The target is a reverse transcriptase from Dendrobium, possibly a single domain of it.

Target sequence: MKPRHILVGDLVLRSIEAAGKGPQQNKLSPLWEGPYLVAAMVKPGTFKLKDAEGKMLPRTWNIENLRKYYQ

Starting nanobody sequence (both chains are numbered sequentially): EVQLVESGGGQVETGGSLRLSCQASGSVSTIYSMAWFRQRPGKEREFVATIYIRTGVTTYGSSVKGRFTISRDNAKSTVYLQMNSLKPEDTAVYYCYADYEFGESWGQGTQVTVSS

Here is the predicted structure of the unmutated complex.
Amino acid sequence: MKPRHILVGDLVLRSIEAAGKGPQQNKLSPLWEGPYLVAAMVKPGTFKLKDAEGKMLPRTWNIENLRKYYQ
Amino acid sequence: EVQLVESGGGQVETGGSLRLSCQASGSVSTIYSMAWFRQRPGKEREFVATIYIRTGVTTYGSSVKGRFTISRDNAKSTVYLQMNSLKPEDTAVYYCYADYEFGESWGQGTQVTVSS
Repeated sequence: MKPRHILVGDLVLRSIEAAGKGPQQNKLSPLWEGPYLVAAMVKPGTFKLKDAEGKMLPRTWNIENLRKYYQ
Repeated sequence: EVQLVESGGGQVETGGSLRLSCQASGSVSTIYSMAWFRQRPGKEREFVATIYIRTGVTTYGSSVKGRFTISRDNAKSTVYLQMNSLKPEDTAVYYCYADYEFGESWGQGTQVTVSS
């Protein structure tokens, strides 16, 4: 896996698959949702996210389950 | 530190329009997003709209989508909420919110009253 450059303050999409929604693998459905604000880096490659309402999501998210939102 | 001052609230009839303003000061270059929330009498504060400063991306609460528009004037460090097709249930105190590098800030609120 090559490093991805995600910084606090970036917008990201998160993997729906990481939420344990395995049946989506067998259908045409969105695999990514967002955007979310990167609120903090807990450790290298692991982040806390905020939704559009400014609420922290209840868990941390690994960089492998995130994609930078470039819009 | 970021300070927020709202303005533009007032009384308007059903079907009318208002434009709210929120001017940011202080460390404004560190702001990630600005948003509007509102609190109706006896209700919990609810999300209205957000603009992400760097990208211009906007999001809206379902009850206001299609009627309200959030926008920003970067030169004035000001965010606007254009409220159209107002309804009595839009009556609330509207709060400006900023999320920035070192924390978050709230304005003092501006009253919007929509009469029948």

All structures and effects described here are computed, and none has been measured experimentally.

Trial 1 makes the mutation Y52S in CDR2 of the starting design, the initial template, where Tyr52 rests against the target's Leu11. The variant ranks worse, and the template stays. The model finds no dependable placement for the serine variant, so its contacts cannot be read. Serine is probably too small and polar to cover a leucine as the tyrosine ring does.

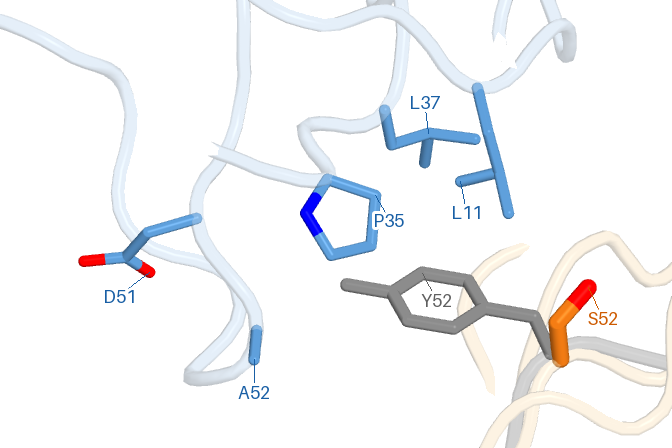
Y52S laid onto the template's pose near the target's Leu11, Leu37 and Ala52, with the old side chain in gray, the new one in orange and target residues in blue. Here and below, any dashes link polar atoms that lie close in one sampled model; the text counts only contacts that most of the models share.

In trial 2, Y52V replaces the same tyrosine, the partner of the target's Leu11, with a small branched hydrocarbon. This design scores below the template and is set aside. Its position on the target is again uncertain, which suggests that hydrophobic character alone cannot stand in for the shape and chemistry of tyrosine.

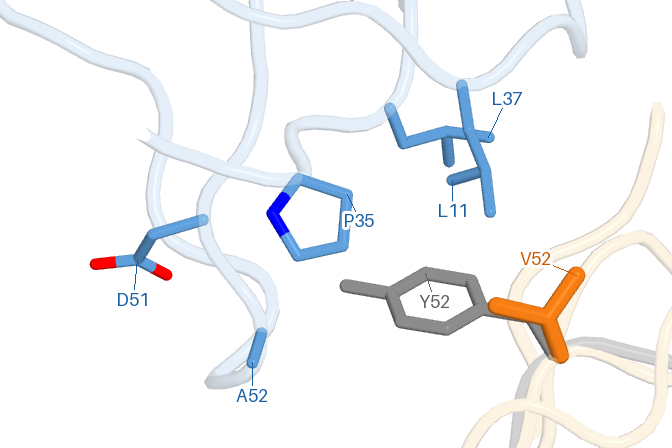
Y52V laid onto the template's pose, with the target's Leu11, Pro35 and Leu37.

Trial 3 turns to CDR3 with D99F. The binder's Asp99 lies against the target's Lys50 and forms a salt bridge with it. The mutation is predicted to strengthen binding greatly, and the variant becomes the template. Phe99 keeps contact with Lys50 and also reaches the target's Leu37 and Ala39, while the framework residue Phe37 loses touch with the target's Glu53. In this template, covering a nonpolar patch and perhaps the hydrocarbon stem of the lysine seems to be worth more than the charge pair.

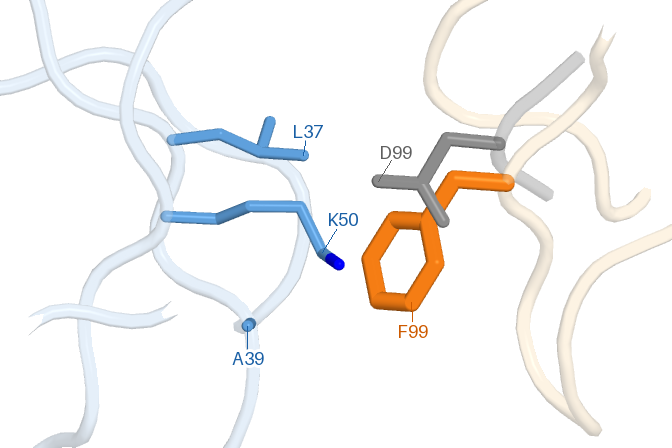
D99F beside the target's Leu37, Ala39 and Lys50.

Trial 4 introduces T59I in CDR2, where Thr59 touches the target's Ala52. The design ranks better, so Ile59 is carried forward with Phe99. Isoleucine holds on to Ala52 and extends to the target's Pro35, and the binder's Phe37 regains its contact with Glu53. Alanine and proline both present nonpolar side chains, which plausibly suit a modestly longer, hydroxyl-free partner that retains threonine's branched shape.

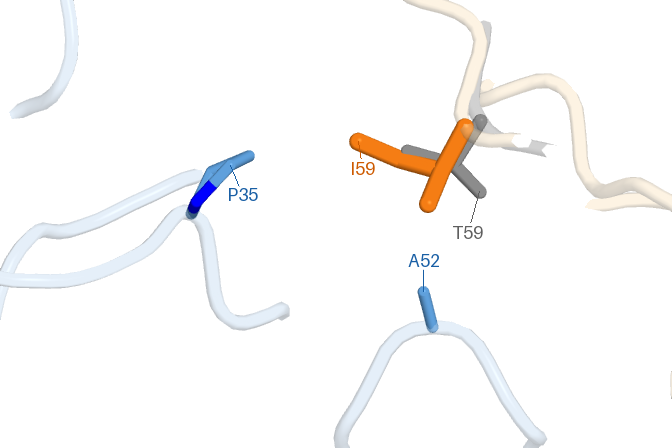
T59I with the target's Pro35 and Ala52.

Trial 5 tests V28T in CDR1, at a valine that has no consistent contact with the target. The variant scores about level with the template, and Val28 is retained. Threonine does not engage the target either, so exchanging a methyl group for a hydroxyl here probably goes unnoticed at the interface.

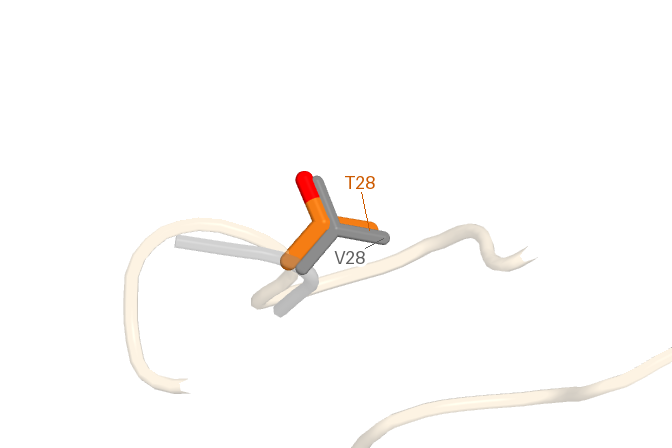
V28T, with no target residue near enough to be drawn.

Trial 6, Y52F, removes only the hydroxyl of the binder's Tyr52, which in the current template meets both Leu11 and Leu37 of the target. The variant is predicted to bind much more weakly and is not kept. Phe52 still reaches both leucines and even adds the target's Ala52, so the contacts do not account for the loss. The hydroxyl evidently matters to the prediction, although no hydrogen bond from it to the target is identified.

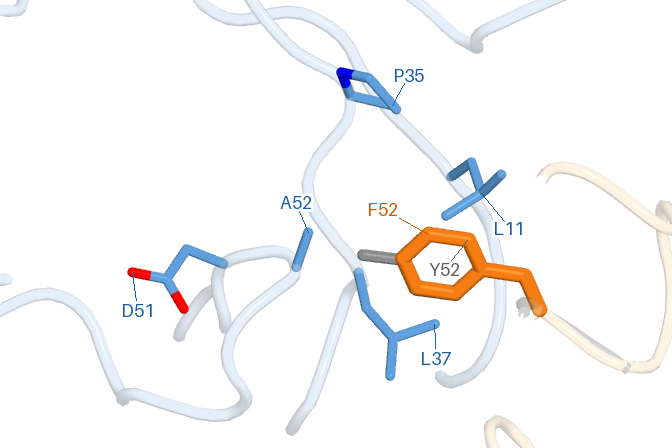
Y52F among the target's Leu11, Leu37 and Ala52.

With Y52I, trial 7 puts an aliphatic side chain in place of the ring that contacts the target's Leu11 and Leu37. The change is computed to be strongly unfavorable, leaving the template as it was. No reliable binding arrangement emerges. Isoleucine would seem a natural partner for leucines, but it supplies neither the flat ring nor the hydroxyl, and the site may need both.

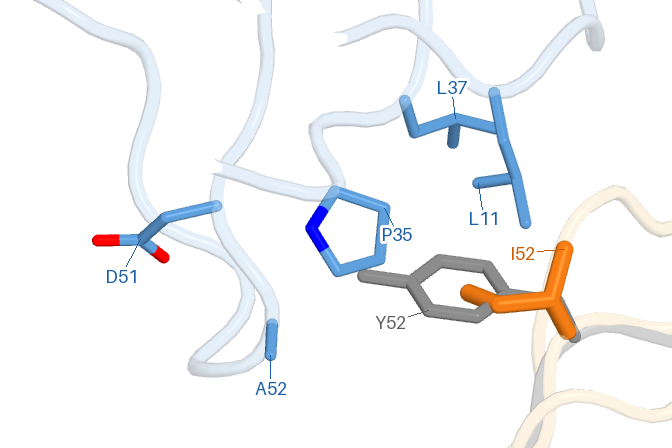
Y52I laid onto the template's pose next to the target's Leu11 and Leu37.

Trial 8 enlarges the same side chain with Y52W, again at the contact with the target's Leu11 and Leu37. It ranks far worse, and Tyr52 stays. The tryptophan variant cannot be placed on the target with confidence. Its double ring may be too broad, and its polar group sits differently from tyrosine's. Taken with the phenylalanine result, this indicates that being aromatic is not enough.

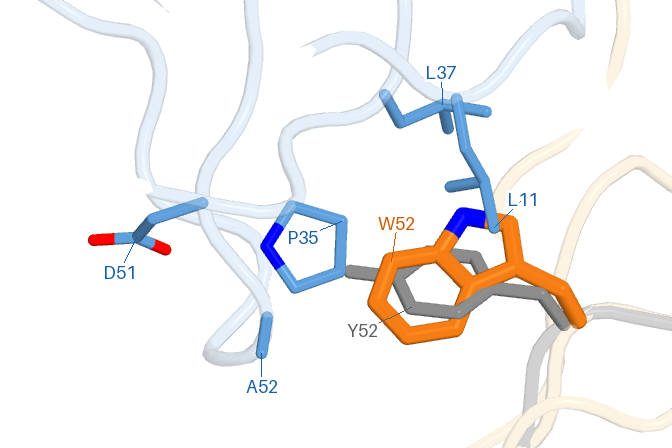
Y52W with the target's Leu11, Pro35 and Leu37.

Trial 9 makes Y32N in CDR1, where Tyr32 lies across the target's Val8, Gly9 and Leu37. The variant scores far below the template and is dropped. Its modelled complex is too uncertain to yield contacts. A glycine leaves the backbone exposed for a flat ring to settle on, and a short, polar asparagine probably cannot span that surface or cover the flanking nonpolar residues.

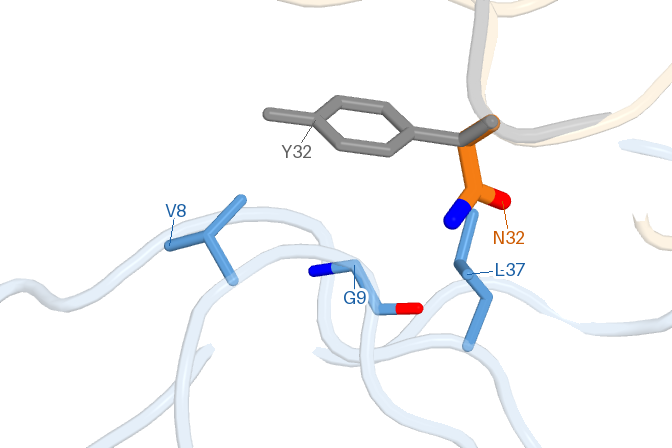
Y32N laid onto the template's pose near the target's Val8, Gly9 and Leu37.

In trial 10, I59F exchanges the isoleucine touching the target's Pro35 and Ala52 for an aromatic residue. This is predicted to weaken binding substantially, so Ile59 remains. The model does not settle on a trustworthy complex. Since isoleucine improves on threonine while phenylalanine falls well short, the likely preference is for a nonpolar side chain of moderate size, with little room for a rigid ring.

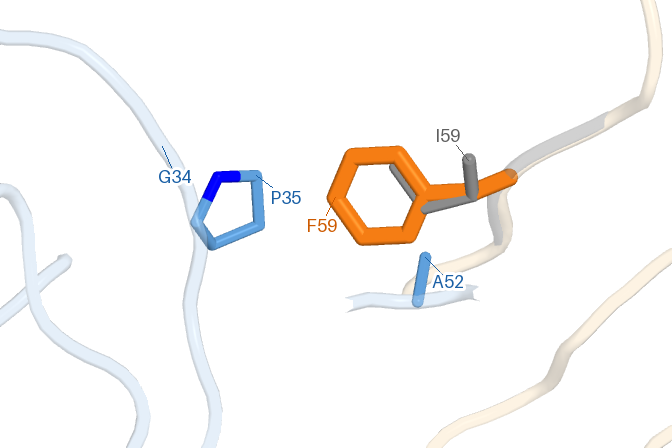
I59F laid onto the template's pose, with the target's Gly34, Pro35 and Ala52.

Trial 11, Y52G, deletes the binder side chain that sits against the target's Leu11 and Leu37. The design ranks far worse and is discarded. How it would sit on the target is unresolved. Glycine offers the leucines no side chain and may also loosen CDR2, though the other substitutions suggest that losing tyrosine is reason enough.

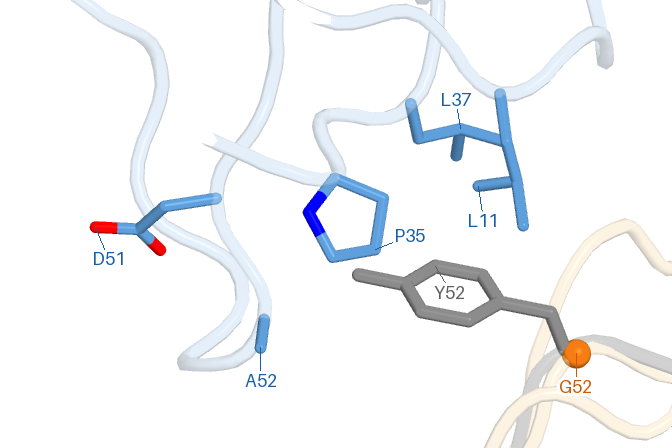
Y52G laid onto the template's pose beside the target's Leu11 and Leu37.

Trial 12 applies F99S to the CDR3 ring that covers the target's Leu37, Ala39 and Lys50. The mutation is computed to be highly unfavorable, and the template keeps Phe99. No credible docked structure results. Serine has neither phenylalanine's nonpolar surface nor aspartate's charge, so it presumably lacks either means of holding this patch.

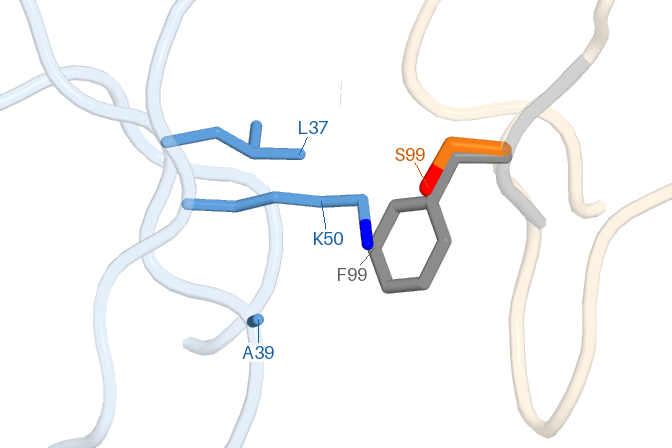
F99S laid onto the template's pose near the target's Leu37, Ala39 and Lys50.

Trial 13 makes T55Q in CDR2, where Thr55 leans on the target's Leu11. The variant is predicted to bind more tightly and becomes the template, now carrying Gln55, Ile59 and Phe99. Glutamine preserves the Leu11 contact and adds a hydrogen bond to the backbone of the target's Gly9. Its extra length probably lets the amide reach that backbone while its methylene groups stay against the leucine.

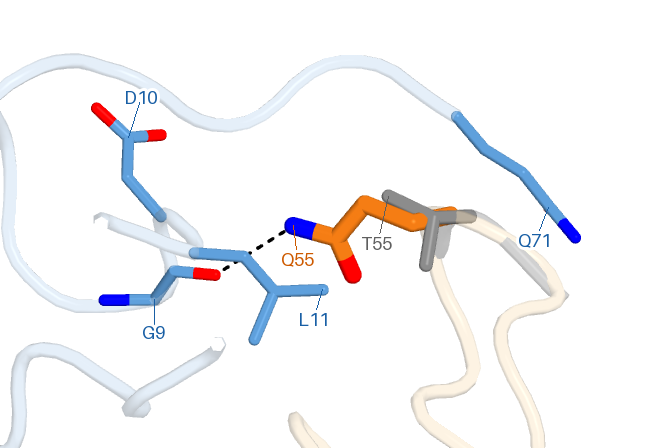
T55Q with the target's Gly9, Asp10, Leu11 and Gln71.

Trial 14 tries Q55R, replacing the glutamine that bonds to the target's Gly9 backbone and touches Leu11. It scores below the template, so Gln55 is kept. Arginine still contacts Leu11, but its hydrogen bond goes to the backbone of the target's Tyr69 instead. Backbone bonds are apparently not interchangeable here: the longer, charged side chain may overshoot Gly9 and cost more to order and strip of water.

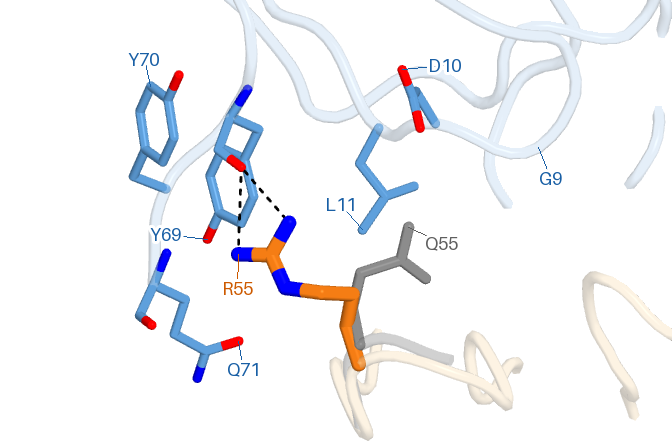
Q55R with the target's Gly9, Leu11 and Tyr69.

Trial 15 introduces T50E in CDR2, where the binder's Thr50 is hydrogen bonded to the backbone of the target's Ala52. The variant ranks far worse and is not adopted. Glu50 loses that bond and only grazes the target's Asp51, Ala52 and Glu53. The binder's Phe47 also parts from Ala52, and a new hydrogen bond from the binder's Tyr97 to the target's Lys50 does not compensate. Glutamate's usually charged side chain cannot donate a hydrogen bond as threonine can, and the nearby acidic residues probably repel it.

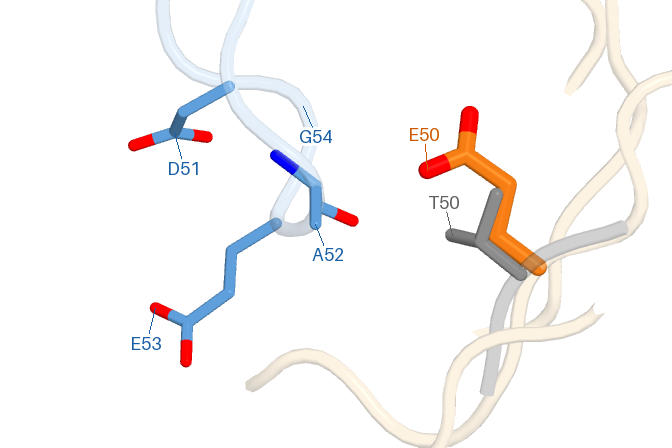
T50E near the target's Asp51, Ala52, Glu53 and Gly54.

Trial 16 repeats Y52I, this time in the template containing Gln55, where Tyr52 still contacts the target's Leu11 and Leu37. Binding is predicted to be much weaker, and the template is unchanged. Once again the complex cannot be modelled reliably, so the nearby hydrogen bond from Gln55 does not appear to relieve the dependence on tyrosine.

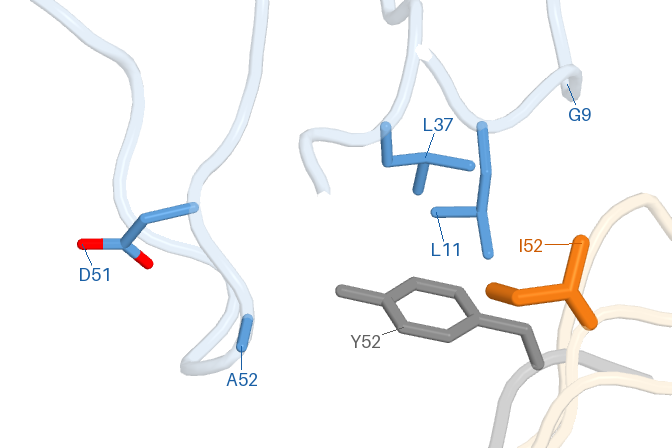
Y52I with the target's Gly9, Leu11, Leu37 and Ala52.

Trial 17, F99D, returns the original aspartate to the position where Phe99 meets the target's Leu37, Ala39 and Lys50. The design ranks about the same as the template, which keeps Phe99. Asp99 restores the salt bridge to Lys50 but gives up Leu37 and Ala39, and the binder's Tyr52 also loses Leu37. Meanwhile the binder's Thr50 gains nonpolar contact with the target's Ala52, and its Tyr97 reaches the target's Gly54. The large advantage of phenylalanine in trial 3 therefore seems to depend on context. With Ile59 and Gln55 present, either residue serves, though the contacts do not fully explain why.

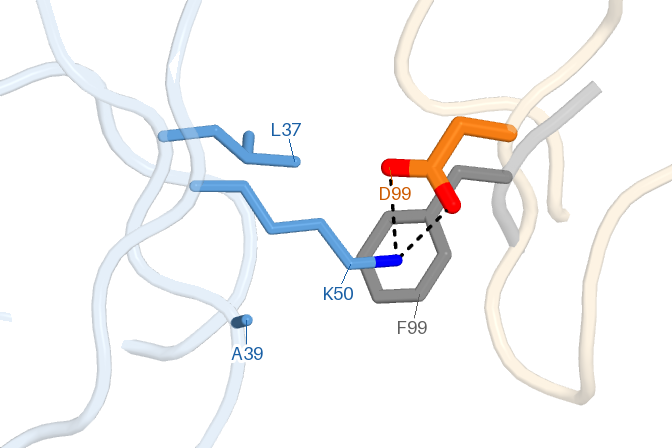
F99D beside the target's Leu37, Ala39 and Lys50.

The best design overall is the template from trial 13, combining T55Q, T59I and D99F. It ranks far better than the starting nanobody, and its interface is predicted with confidence.

Final sequence: EVQLVESGGGQVETGGSLRLSCQASGSVSTIYSMAWFRQRPGKEREFVATIYIRQGVTIYGSSVKGRFTISRDNAKSTVYLQMNSLKPEDTAVYYCYAFYEFGESWGQGTQVTVSS

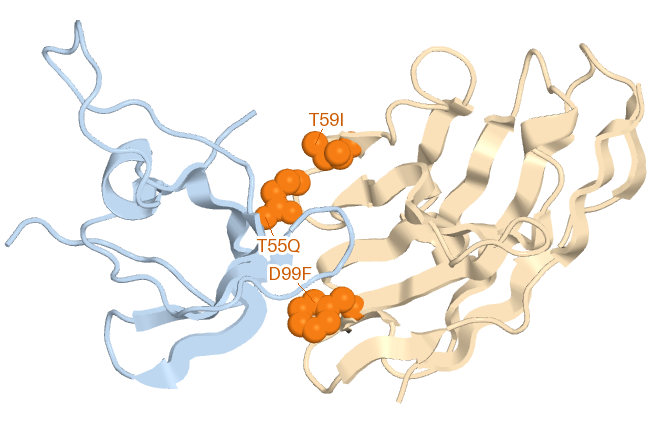
The whole final complex, with the target in pale blue, the binder in pale orange and the side chains that differ from the start as orange spheres.

Against this target, the predictions favor a binder that covers the nonpolar surface around Leu11 and Leu37 and places hydrogen bonds on the backbone of Gly9 and Ala52. The binder's Tyr52 is the most demanding residue tested, as every replacement scores lower, even phenylalanine. Tyr32 is favored over asparagine for lying across the target's Val8, Gly9 and Leu37. Binder position 50 suits a small hydrogen bond donor such as threonine, position 55 a glutamine that reaches Gly9, and position 59 a medium-sized aliphatic residue against Pro35 and Ala52. Position 99 appears to need a way of engaging the target's Lys50, through either phenylalanine's ring or aspartate's charge.

The remaining contacts are untested by mutation. The binder's Phe37 meets the target's Glu53, Phe47 meets Ala52 and Glu53, Val57 touches Leu11, Tyr69 and Gln71, and Glu104 forms a salt bridge with Lys50. Away from the interface, binder position 28 accepts threonine as readily as valine. The predictions argue against replacing Tyr52, against small polar, uncharged residues at 32 or 99, against a bulky ring at 59 or arginine at 55, and against an acidic residue at 50, next to the target's Asp51 and Glu53.